# Redesigning a small helical binder for EthD

The binder covered a mostly helical surface of EthD, an ethyl tert-butyl ether degradation protein from Hyphomicrobiales. On this surface, small alanines and larger nonpolar side chains lay among charged residues. The binder was a miniprotein of 94 residues.

Target sequence: MIKSIALLTRKDGMTREEFLRHWVDDHAPMALSVPGLRRYVLSLIVDEPSRADIPDQQVQADGIAELWYDDKASMQQALESPEMKALRAHGAIFIGRIKMFITEEKVIIAGGQAA

Starting binder sequence: SRAERELAALLRTERELVERSLARDGIYLTGEEVRRLVKDAEDRYYALQRMAKRPHSRADKRIIVRALVQEEAIIEARRAQGFSDEEIYFRPLN

This is the structural model for those sequences.
Amino acid sequence: MIKSIALLTRKDGMTREEFLRHWVDDHAPMALSVPGLRRYVLSLIVDEPSRADIPDQQVQADGIAELWYDDKASMQQALESPEMKALRAHGAIFIGRIKMFITEEKVIIAGGQAA
Amino acid sequence: SRAERELAALLRTERELVERSLARDGIYLTGEEVRRLVKDAEDRYYALQRMAKRPHSRADKRIIVRALVQEEAIIEARRAQGFSDEEIYFRPLN
Repeated sequence: MIKSIALLTRKDGMTREEFLRHWVDDHAPMALSVPGLRRYVLSLIVDEPSRADIPDQQVQADGIAELWYDDKASMQQALESPEMKALRAHGAIFIGRIKMFITEEKVIIAGGQAA
Repeated sequence: SRAERELAALLRTERELVERSLARDGIYLTGEEVRRLVKDAEDRYYALQRMAKRPHSRADKRIIVRALVQEEAIIEARRAQGFSDEEIYFRPLN
């Protein structure tokens, strides 16, 4: 399983409320039509703790987007789709900076299905 | 149509900005390639506008259209340089 992680910083001069409206209300629903996209999660940052023994990394993030695909072929199908291209183009309205990582998960503790 | 003429006018202004940005990355397109990319961006923009819960401002329209044109221009340039689709879609686009 492949997971894409994007650290998002809002545009200069944009309020957090305006960013969340664009991101959560307008942007996220467009992902429902993307082929090959298995799971899509918006991680809203609620706290930024630090450690006294390890210096902070210099990161300014207003949100974290997480996208799962079964494999590289599914991710490529999604990236080539008009739906994903529209999603990324819409993101340019409210994202001022972005850092993306493509990862392979190594699951240590498997989650169960919640009731 | 009126929406098509408005978009074409926006893209003529944005064309120069896109071309300068791509030239900084060493990417040069023919007039035919630019015309095709503009048409594809127009089609995608109208589809996006129909799906939007709220109308886009003029500034938002410009941003969306520019992003669509720039992405496709980079993809076309990488194909012309001999990159495979895997190399194009799994390499960072700058």

All structures and binding effects described here were computed, not observed in experiments. Each step made one or two replacements in the running best, initially the starting binder, and was judged against it.

Step 1. The binder's Glu86, which formed a salt bridge with target Lys72, was changed to Leu. The replacement was predicted to be harmless but no real gain, and it was not kept. Leucine lay against target Lys72 and Met75, while binder Phe90 traded target Lys72 for Leu79 and Ile102. Nonpolar contact may have roughly made up for the lost charge pair.

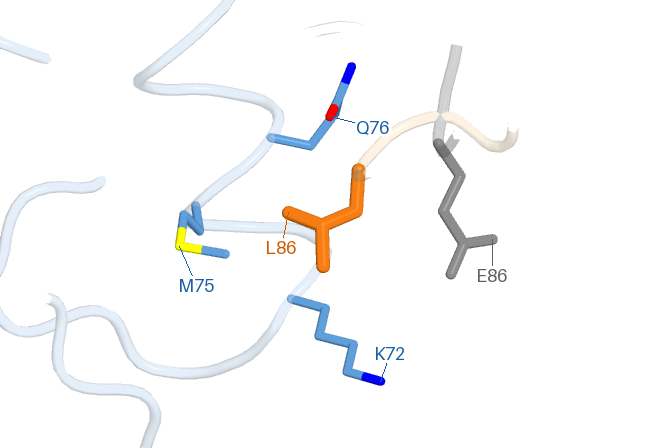
Glu86 to Leu, with the old side chain in gray, the new one in orange, and target Lys72, Met75 and Gln76 in blue. Only one of the repeated predictions is pictured each time, with dashes for its possible hydrogen bonds; some don't hold up in repeat predictions, and the text doesn't count them.

Step 2. Two binder replacements came together, Arg54 to Ile and Glu71 to Arg. Arg54 had made a salt bridge with target Asp26 while resting against the like-charged Arg21, and Glu71 had paired with target Arg88. The calculation disfavored the variant and could not place it reliably on the target. Both salt bridges were presumably lost, and Arg71 would have faced another positive charge, but the cost could not be assigned to either replacement.

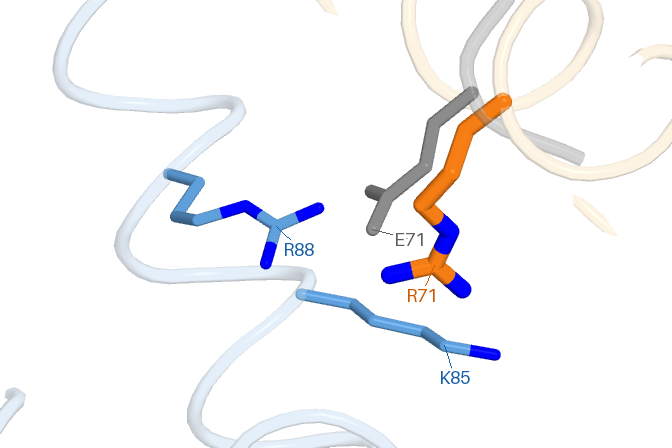
Glu71 to Arg near target Lys85 and Arg88, with the variant laid onto the earlier design's pose.

Step 3. The binder's Phe90, lying against target Lys72, Met75 and Gln76, became Gln. This was predicted to be helpful, and the variant became the running best. The new amide hydrogen-bonded to target Gln76. Elsewhere, binder Arg44 gained contact with target Pro82 and Lys85, and binder Leu48 with target His90. A polar partner may have suited Gln76 better than a ring did, although the distant contacts could also have contributed.

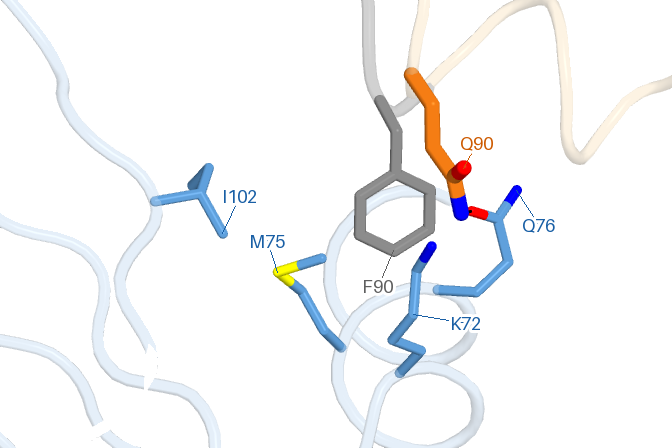
Phe90 to Gln among target Lys72, Met75, Gln76 and Ile102.

Step 4. Next came Glu72 to Phe, at a binder position that had formed a salt bridge with target Lys85. The calculation strongly disfavored it, and no dependable binding arrangement emerged. Phenylalanine is bulky and cannot balance a lysine's charge, so this lone replacement suggested that the acidic side chain helped anchor the binder's third helix.

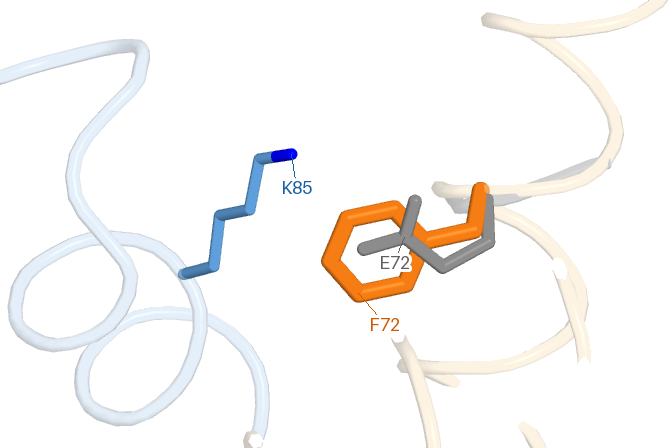
Glu72 to Phe beside target Lys85, with the variant superimposed on the earlier pose.

Step 5. Ile63, on that same binder helix and touching target Ala92, was changed to Trp. The replacement was predicted to be harmful. Tryptophan kept the Ala92 contact and reached target Lys11, while binder Arg44 lost target Pro82. The large ring may have fitted this spot less well than a compact branched side chain, despite its longer reach.

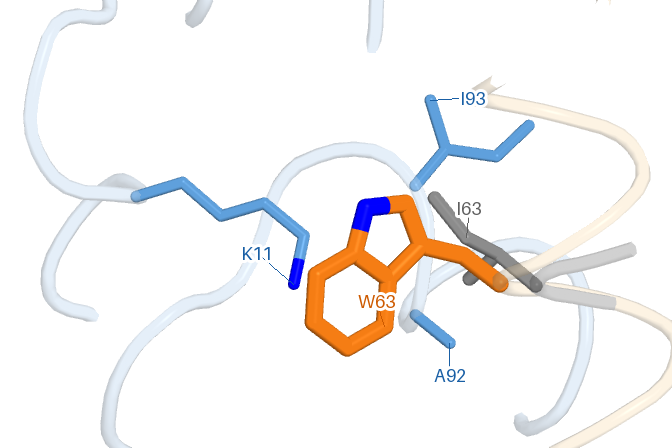
Ile63 to Trp with target Lys11, Ala92 and Ile93.

Step 6. The binder received Asp60 to Ala and Glu86 to Trp. Asp60 had rested against target Ile93, whereas Glu86 by then only grazed target Gln76. Together they were predicted to be very harmful, leaving the binder's placement uncertain. Shortening residue 60 could have removed useful contact, or tryptophan could have crowded the interface. Neither was tested alone.

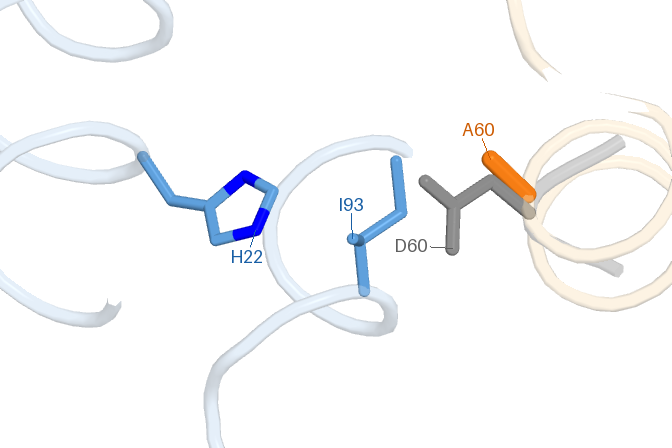
Asp60 to Ala near target His22 and Ile93, with the variant overlaid on the earlier pose.

Step 7. Ala52 to Gly was combined with Glu72 to Lys. The binder's Ala52 had only brushed target Met30, and its Glu72 was the partner of target Lys85. This pair was strongly disfavored by the calculation, which found no trustworthy pose. Repulsion between the lysines would fit the need for an acid suggested by step 4, though glycine may also have loosened the binder's loop.

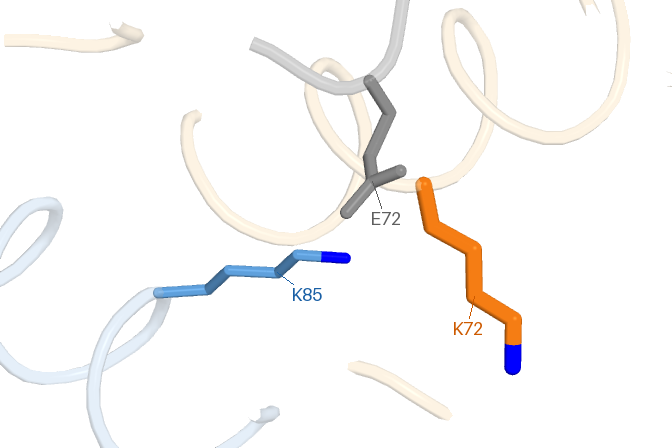
Glu72 to Lys next to target Lys85.

Step 8. In that loop, the binder's His56 made only glancing contact with target His90 and Ile93, and it was changed to Tyr. The calculation strongly favored this replacement, which was carried forward in the new running best. Tyrosine settled against both target residues, and binder Arg44 no longer sat close to the like-charged target Lys85. The larger ring probably covered surface that histidine had scarcely reached, offering a flat face to an imidazole and a nonpolar side chain.

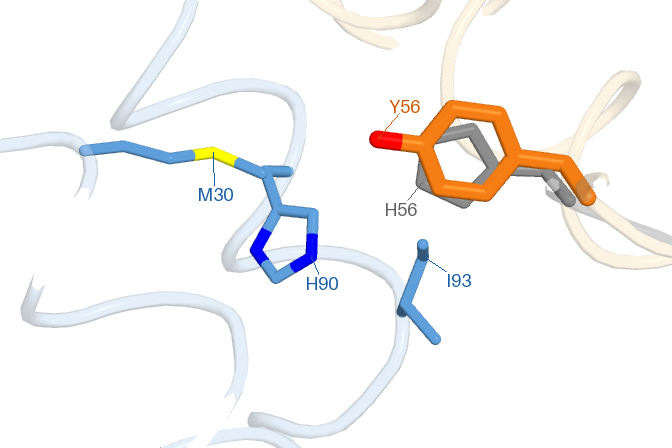
His56 to Tyr with target Met30, His90 and Ile93.

Step 9. Gly31, in the binder's second helix and without steady target contact, became Pro. The prediction was that this was harmful. Proline made no steady contact either, but binder Arg44, Leu48 and Met51 lost their contacts with target Pro82, His90 and Met30, respectively. Proline restricts the backbone and may have altered how this helix presented its side chains.

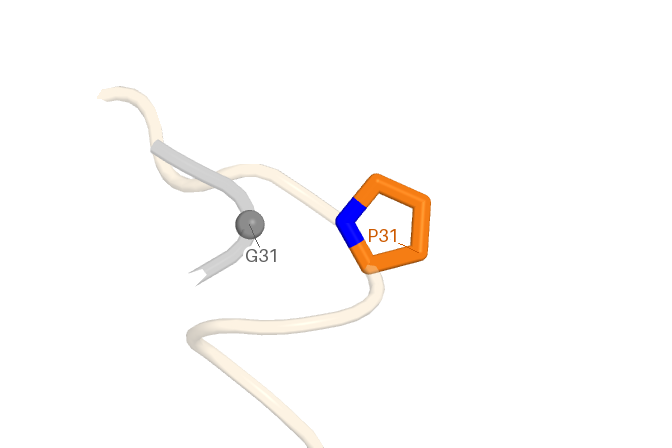
Gly31 to Pro, with the old binder laid onto the new pose and no target residue near enough to draw.

Step 10. Arg78 to Tyr changed a residue of the binder's third helix that had no lasting contact with the target. It was disfavored by the calculation. Tyrosine also stayed clear of the target. Binder Arg44 left target Pro82 and approached the positive Lys85, and binder Leu48 lost target His90. The effect seemed indirect, and the contacts did not reveal its cause.

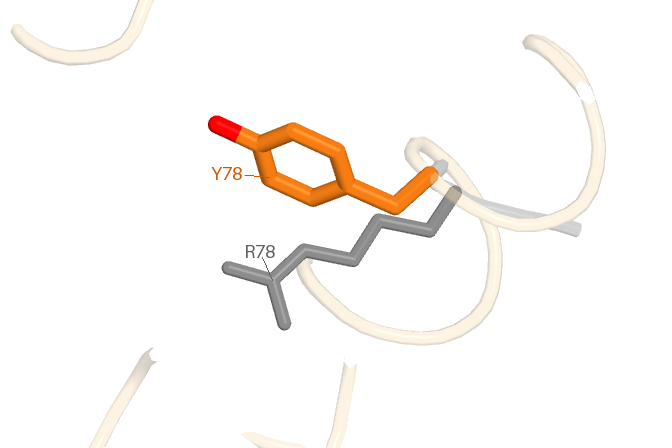
Arg78 to Tyr, with no target residue close enough to appear.

Step 11. The binder's Arg24, in its first helix and away from the interface, was changed to Ala. This was predicted to be harmful. Alanine remained out of contact, yet binder Leu48 lost target Met30 and His90, and binder Arg44 lost target Pro82. Arg24 may have supported the binder's own fold, but the interface contacts could not establish that.

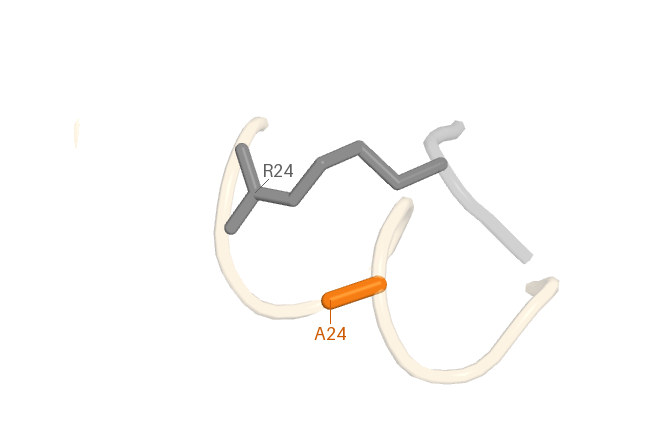
Arg24 to Ala, with the old binder superimposed on the new pose and no target residue within drawing range.

Step 12. Arg54 to Leu and Tyr89 to Phe were made together. The binder's Arg54 had paired with target Asp26 near Arg21, while its Tyr89 lay against target Leu79, Glu80 and Lys85 and hydrogen-bonded to that lysine. The calculation strongly disfavored the combination. The binder shifted, with Leu54 merely touching target Asp26 and Phe89 meeting target Gln76, Leu79 and Glu80. Losing both the salt bridge and the hydroxyl's hydrogen bond probably removed interactions that set the pose, in unknown shares.

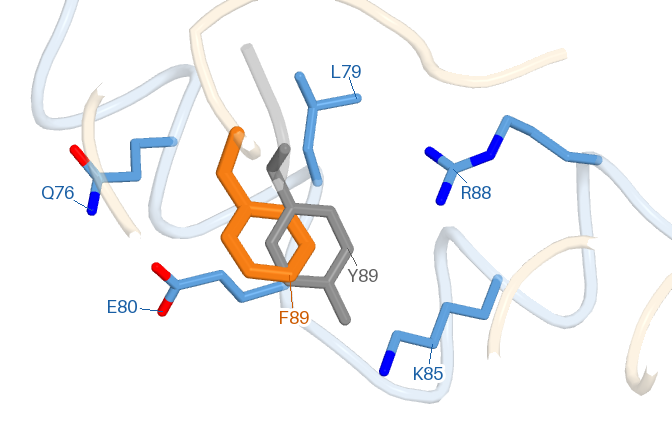
Tyr89 to Phe among target Gln76, Leu79, Glu80, Lys85 and Arg88.

Step 13. The binder's Ile63, now against both Ala92 and Ile93 of the target, became Glu. A harmful effect was predicted. Glutamate formed a salt bridge with target Lys11 and kept Ala92 but gave up Ile93, and binder Leu48 lost target Met30 and His90. As with tryptophan, reaching Lys11 did not appear to repay the loss of a compact nonpolar side chain. Exposed salt bridges often contribute little because water competes for both charges.

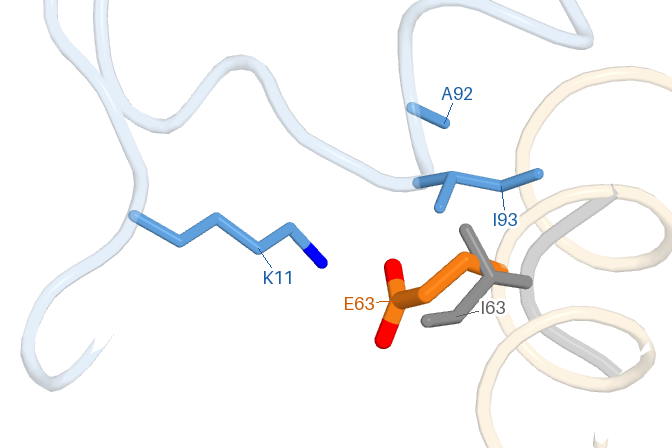
Ile63 to Glu with target Lys11, Ala92 and Ile93.

Step 14. Leu68, a binder residue resting on target Ala89, was changed to Gln. The calculation disfavored it. Glutamine still touched Ala89 and no other contacts changed, so the contacts alone did not explain the result. One possibility was that the amide paid a price for leaving water beside a methyl group that offered no hydrogen bond in return.

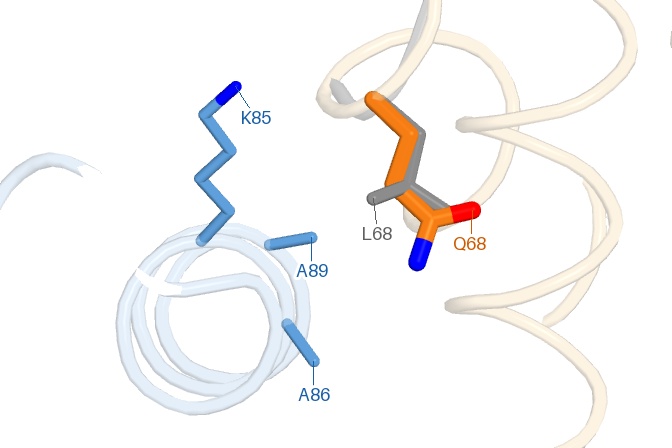
Leu68 to Gln near target Lys85, Ala86 and Ala89.

Step 15. Ile63 to Glu was paired with Glu86 to Arg. The binder's Ile63 had contacted target Ala92 and Ile93, and its Glu86 had skimmed target Gln76 and Glu80. The pair was predicted to be very harmful. Glu63 again bridged to target Lys11, Arg86 stayed in marginal contact, and binder Tyr89 lost target Leu79. Since Glu63 alone had cost less, arginine apparently added to the penalty, perhaps by disturbing the binder's fourth helix.

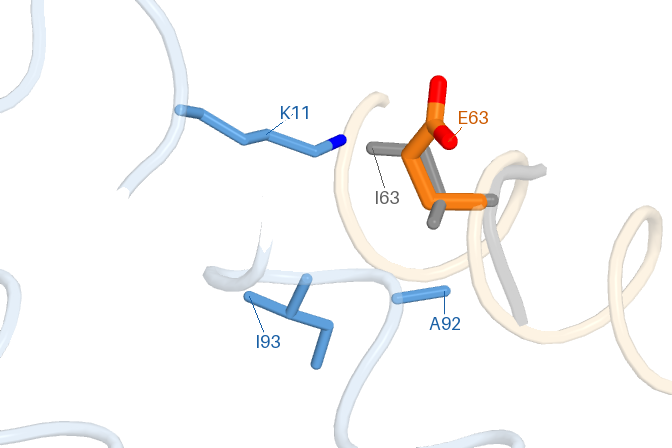
Ile63 to Glu in the paired variant, beside target Lys11, Ala92 and Ile93.

Step 16. The binder took Leu48 to Ile and Tyr56 to Arg. Leu48 had touched target Met30, Ala86 and His90, and Tyr56 had covered target His90 and Ile93. This variant was strongly disfavored by the calculation. Ile48 retained only target Ala86, while Arg56 hydrogen-bonded to target His90 but no longer lay against Ile93. Both positions gave up nonpolar contact, a likely reason for the result, although their effects could not be separated.

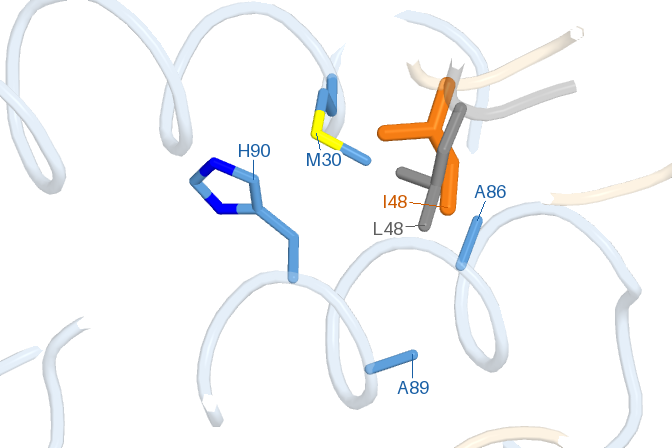
Leu48 to Ile with target Met30, Ala86, Ala89 and His90.

Step 17. Leu68 to Ala shortened the binder side chain that lay on target Ala89. It was predicted to be harmless, with no clear benefit, so the running best stayed unchanged. Alanine hardly reached Ala89, but binder Leu48 gained contact with that residue, which may have compensated. Alongside step 14, this suggested that position 68 tolerated lost bulk better than added polarity.

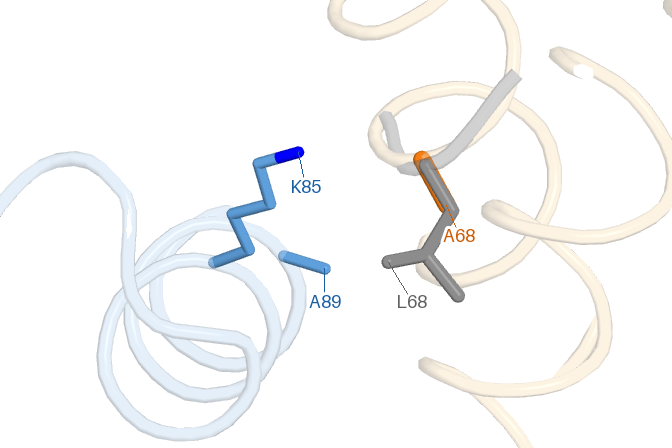
Leu68 to Ala near target Lys85 and Ala89.

Step 18. Arg44 to Ser came with Ala52 to Ser. The binder's Arg44 had leaned on target Pro82, and its Ala52 by then had no steady target contact. The pair was predicted to be very helpful and became the running best. Ser44 kept the Pro82 contact and Ser52 lightly touched target Met30. Binder Ala47 now reached target Pro82 and binder Met51 added target Ser33 and Glu83, although binder Lys53 lost a hydrogen bond to the backbone of target Asp25. Removing a long, positive side chain near target Lys85 may have let the second helix settle closer, but neither serine could be credited alone.

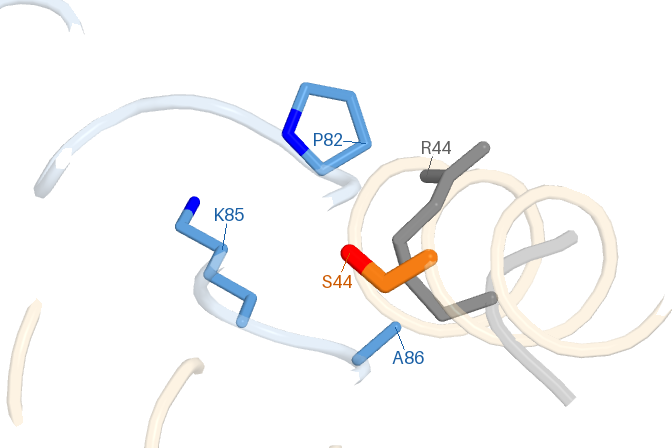
Arg44 to Ser with target Pro82, Lys85 and Ala86.

Step 19. The binder's Leu68, in contact with target Lys85 and Ala89, was changed to Tyr. The calculation strongly disfavored this replacement. Tyrosine kept both contacts and added target Ala86, while binder Ser44 lost target Pro82. The ring may have propped the surfaces apart. Taken with the glutamine and alanine variants, this pointed to a site suited to nonpolar side chains no larger than leucine.

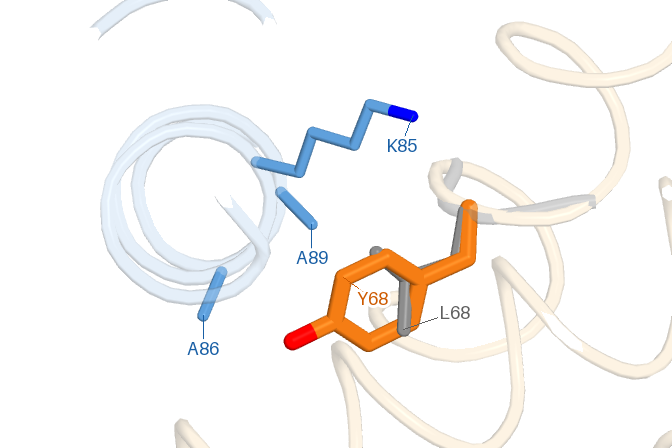
Leu68 to Tyr among target Lys85, Ala86 and Ala89.

The best design overall was the one from step 18, carrying Phe90 to Gln, His56 to Tyr, Arg44 to Ser and Ala52 to Ser. The calculation strongly favored it over the starting binder and modelled its interface with confidence.

Final binder sequence: SRAERELAALLRTERELVERSLARDGIYLTGEEVRRLVKDAEDSYYALQRMSKRPYSRADKRIIVRALVQEEAIIEARRAQGFSDEEIYQRPLN

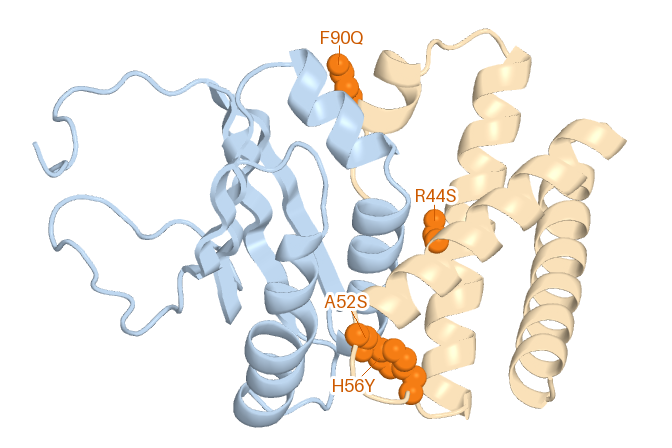
The final complex, with the target in pale blue, the binder in pale orange, and side chains that differ from the start as orange spheres.

On this target, the predictions favored a closely fitted nonpolar center. Binder Tyr56 supplied an aromatic ring for target His90 and Ile93, Ile63 a compact side chain for target Ala92 and Ile93, and Leu68 a modestly sized one for target Ala89. Binder Leu48 and Met51 covered target Met30 and Ala86, with the small Ser44 and Ala47 against target Pro82. Serine at binder position 44 was favored only as part of a pair with Ser52.

Around that center, the predictions favored complementary polar groups, most clearly an acid at binder position 72 for target Lys85. Binder Glu71 with target Arg88, binder Arg54 with target Asp26, and the hydroxyl of binder Tyr89 with target Lys85 also appeared worth keeping, though they were altered only in paired replacements. Glutamine was preferred to phenylalanine at binder position 90, even though its hydrogen bond was not among the final contacts. The calculations argued against large rings or polar substitutes at binder positions 63 and 68, against giving up nonpolar fit to reach target Lys11, and against assuming that binder residues outside the interface could be changed freely.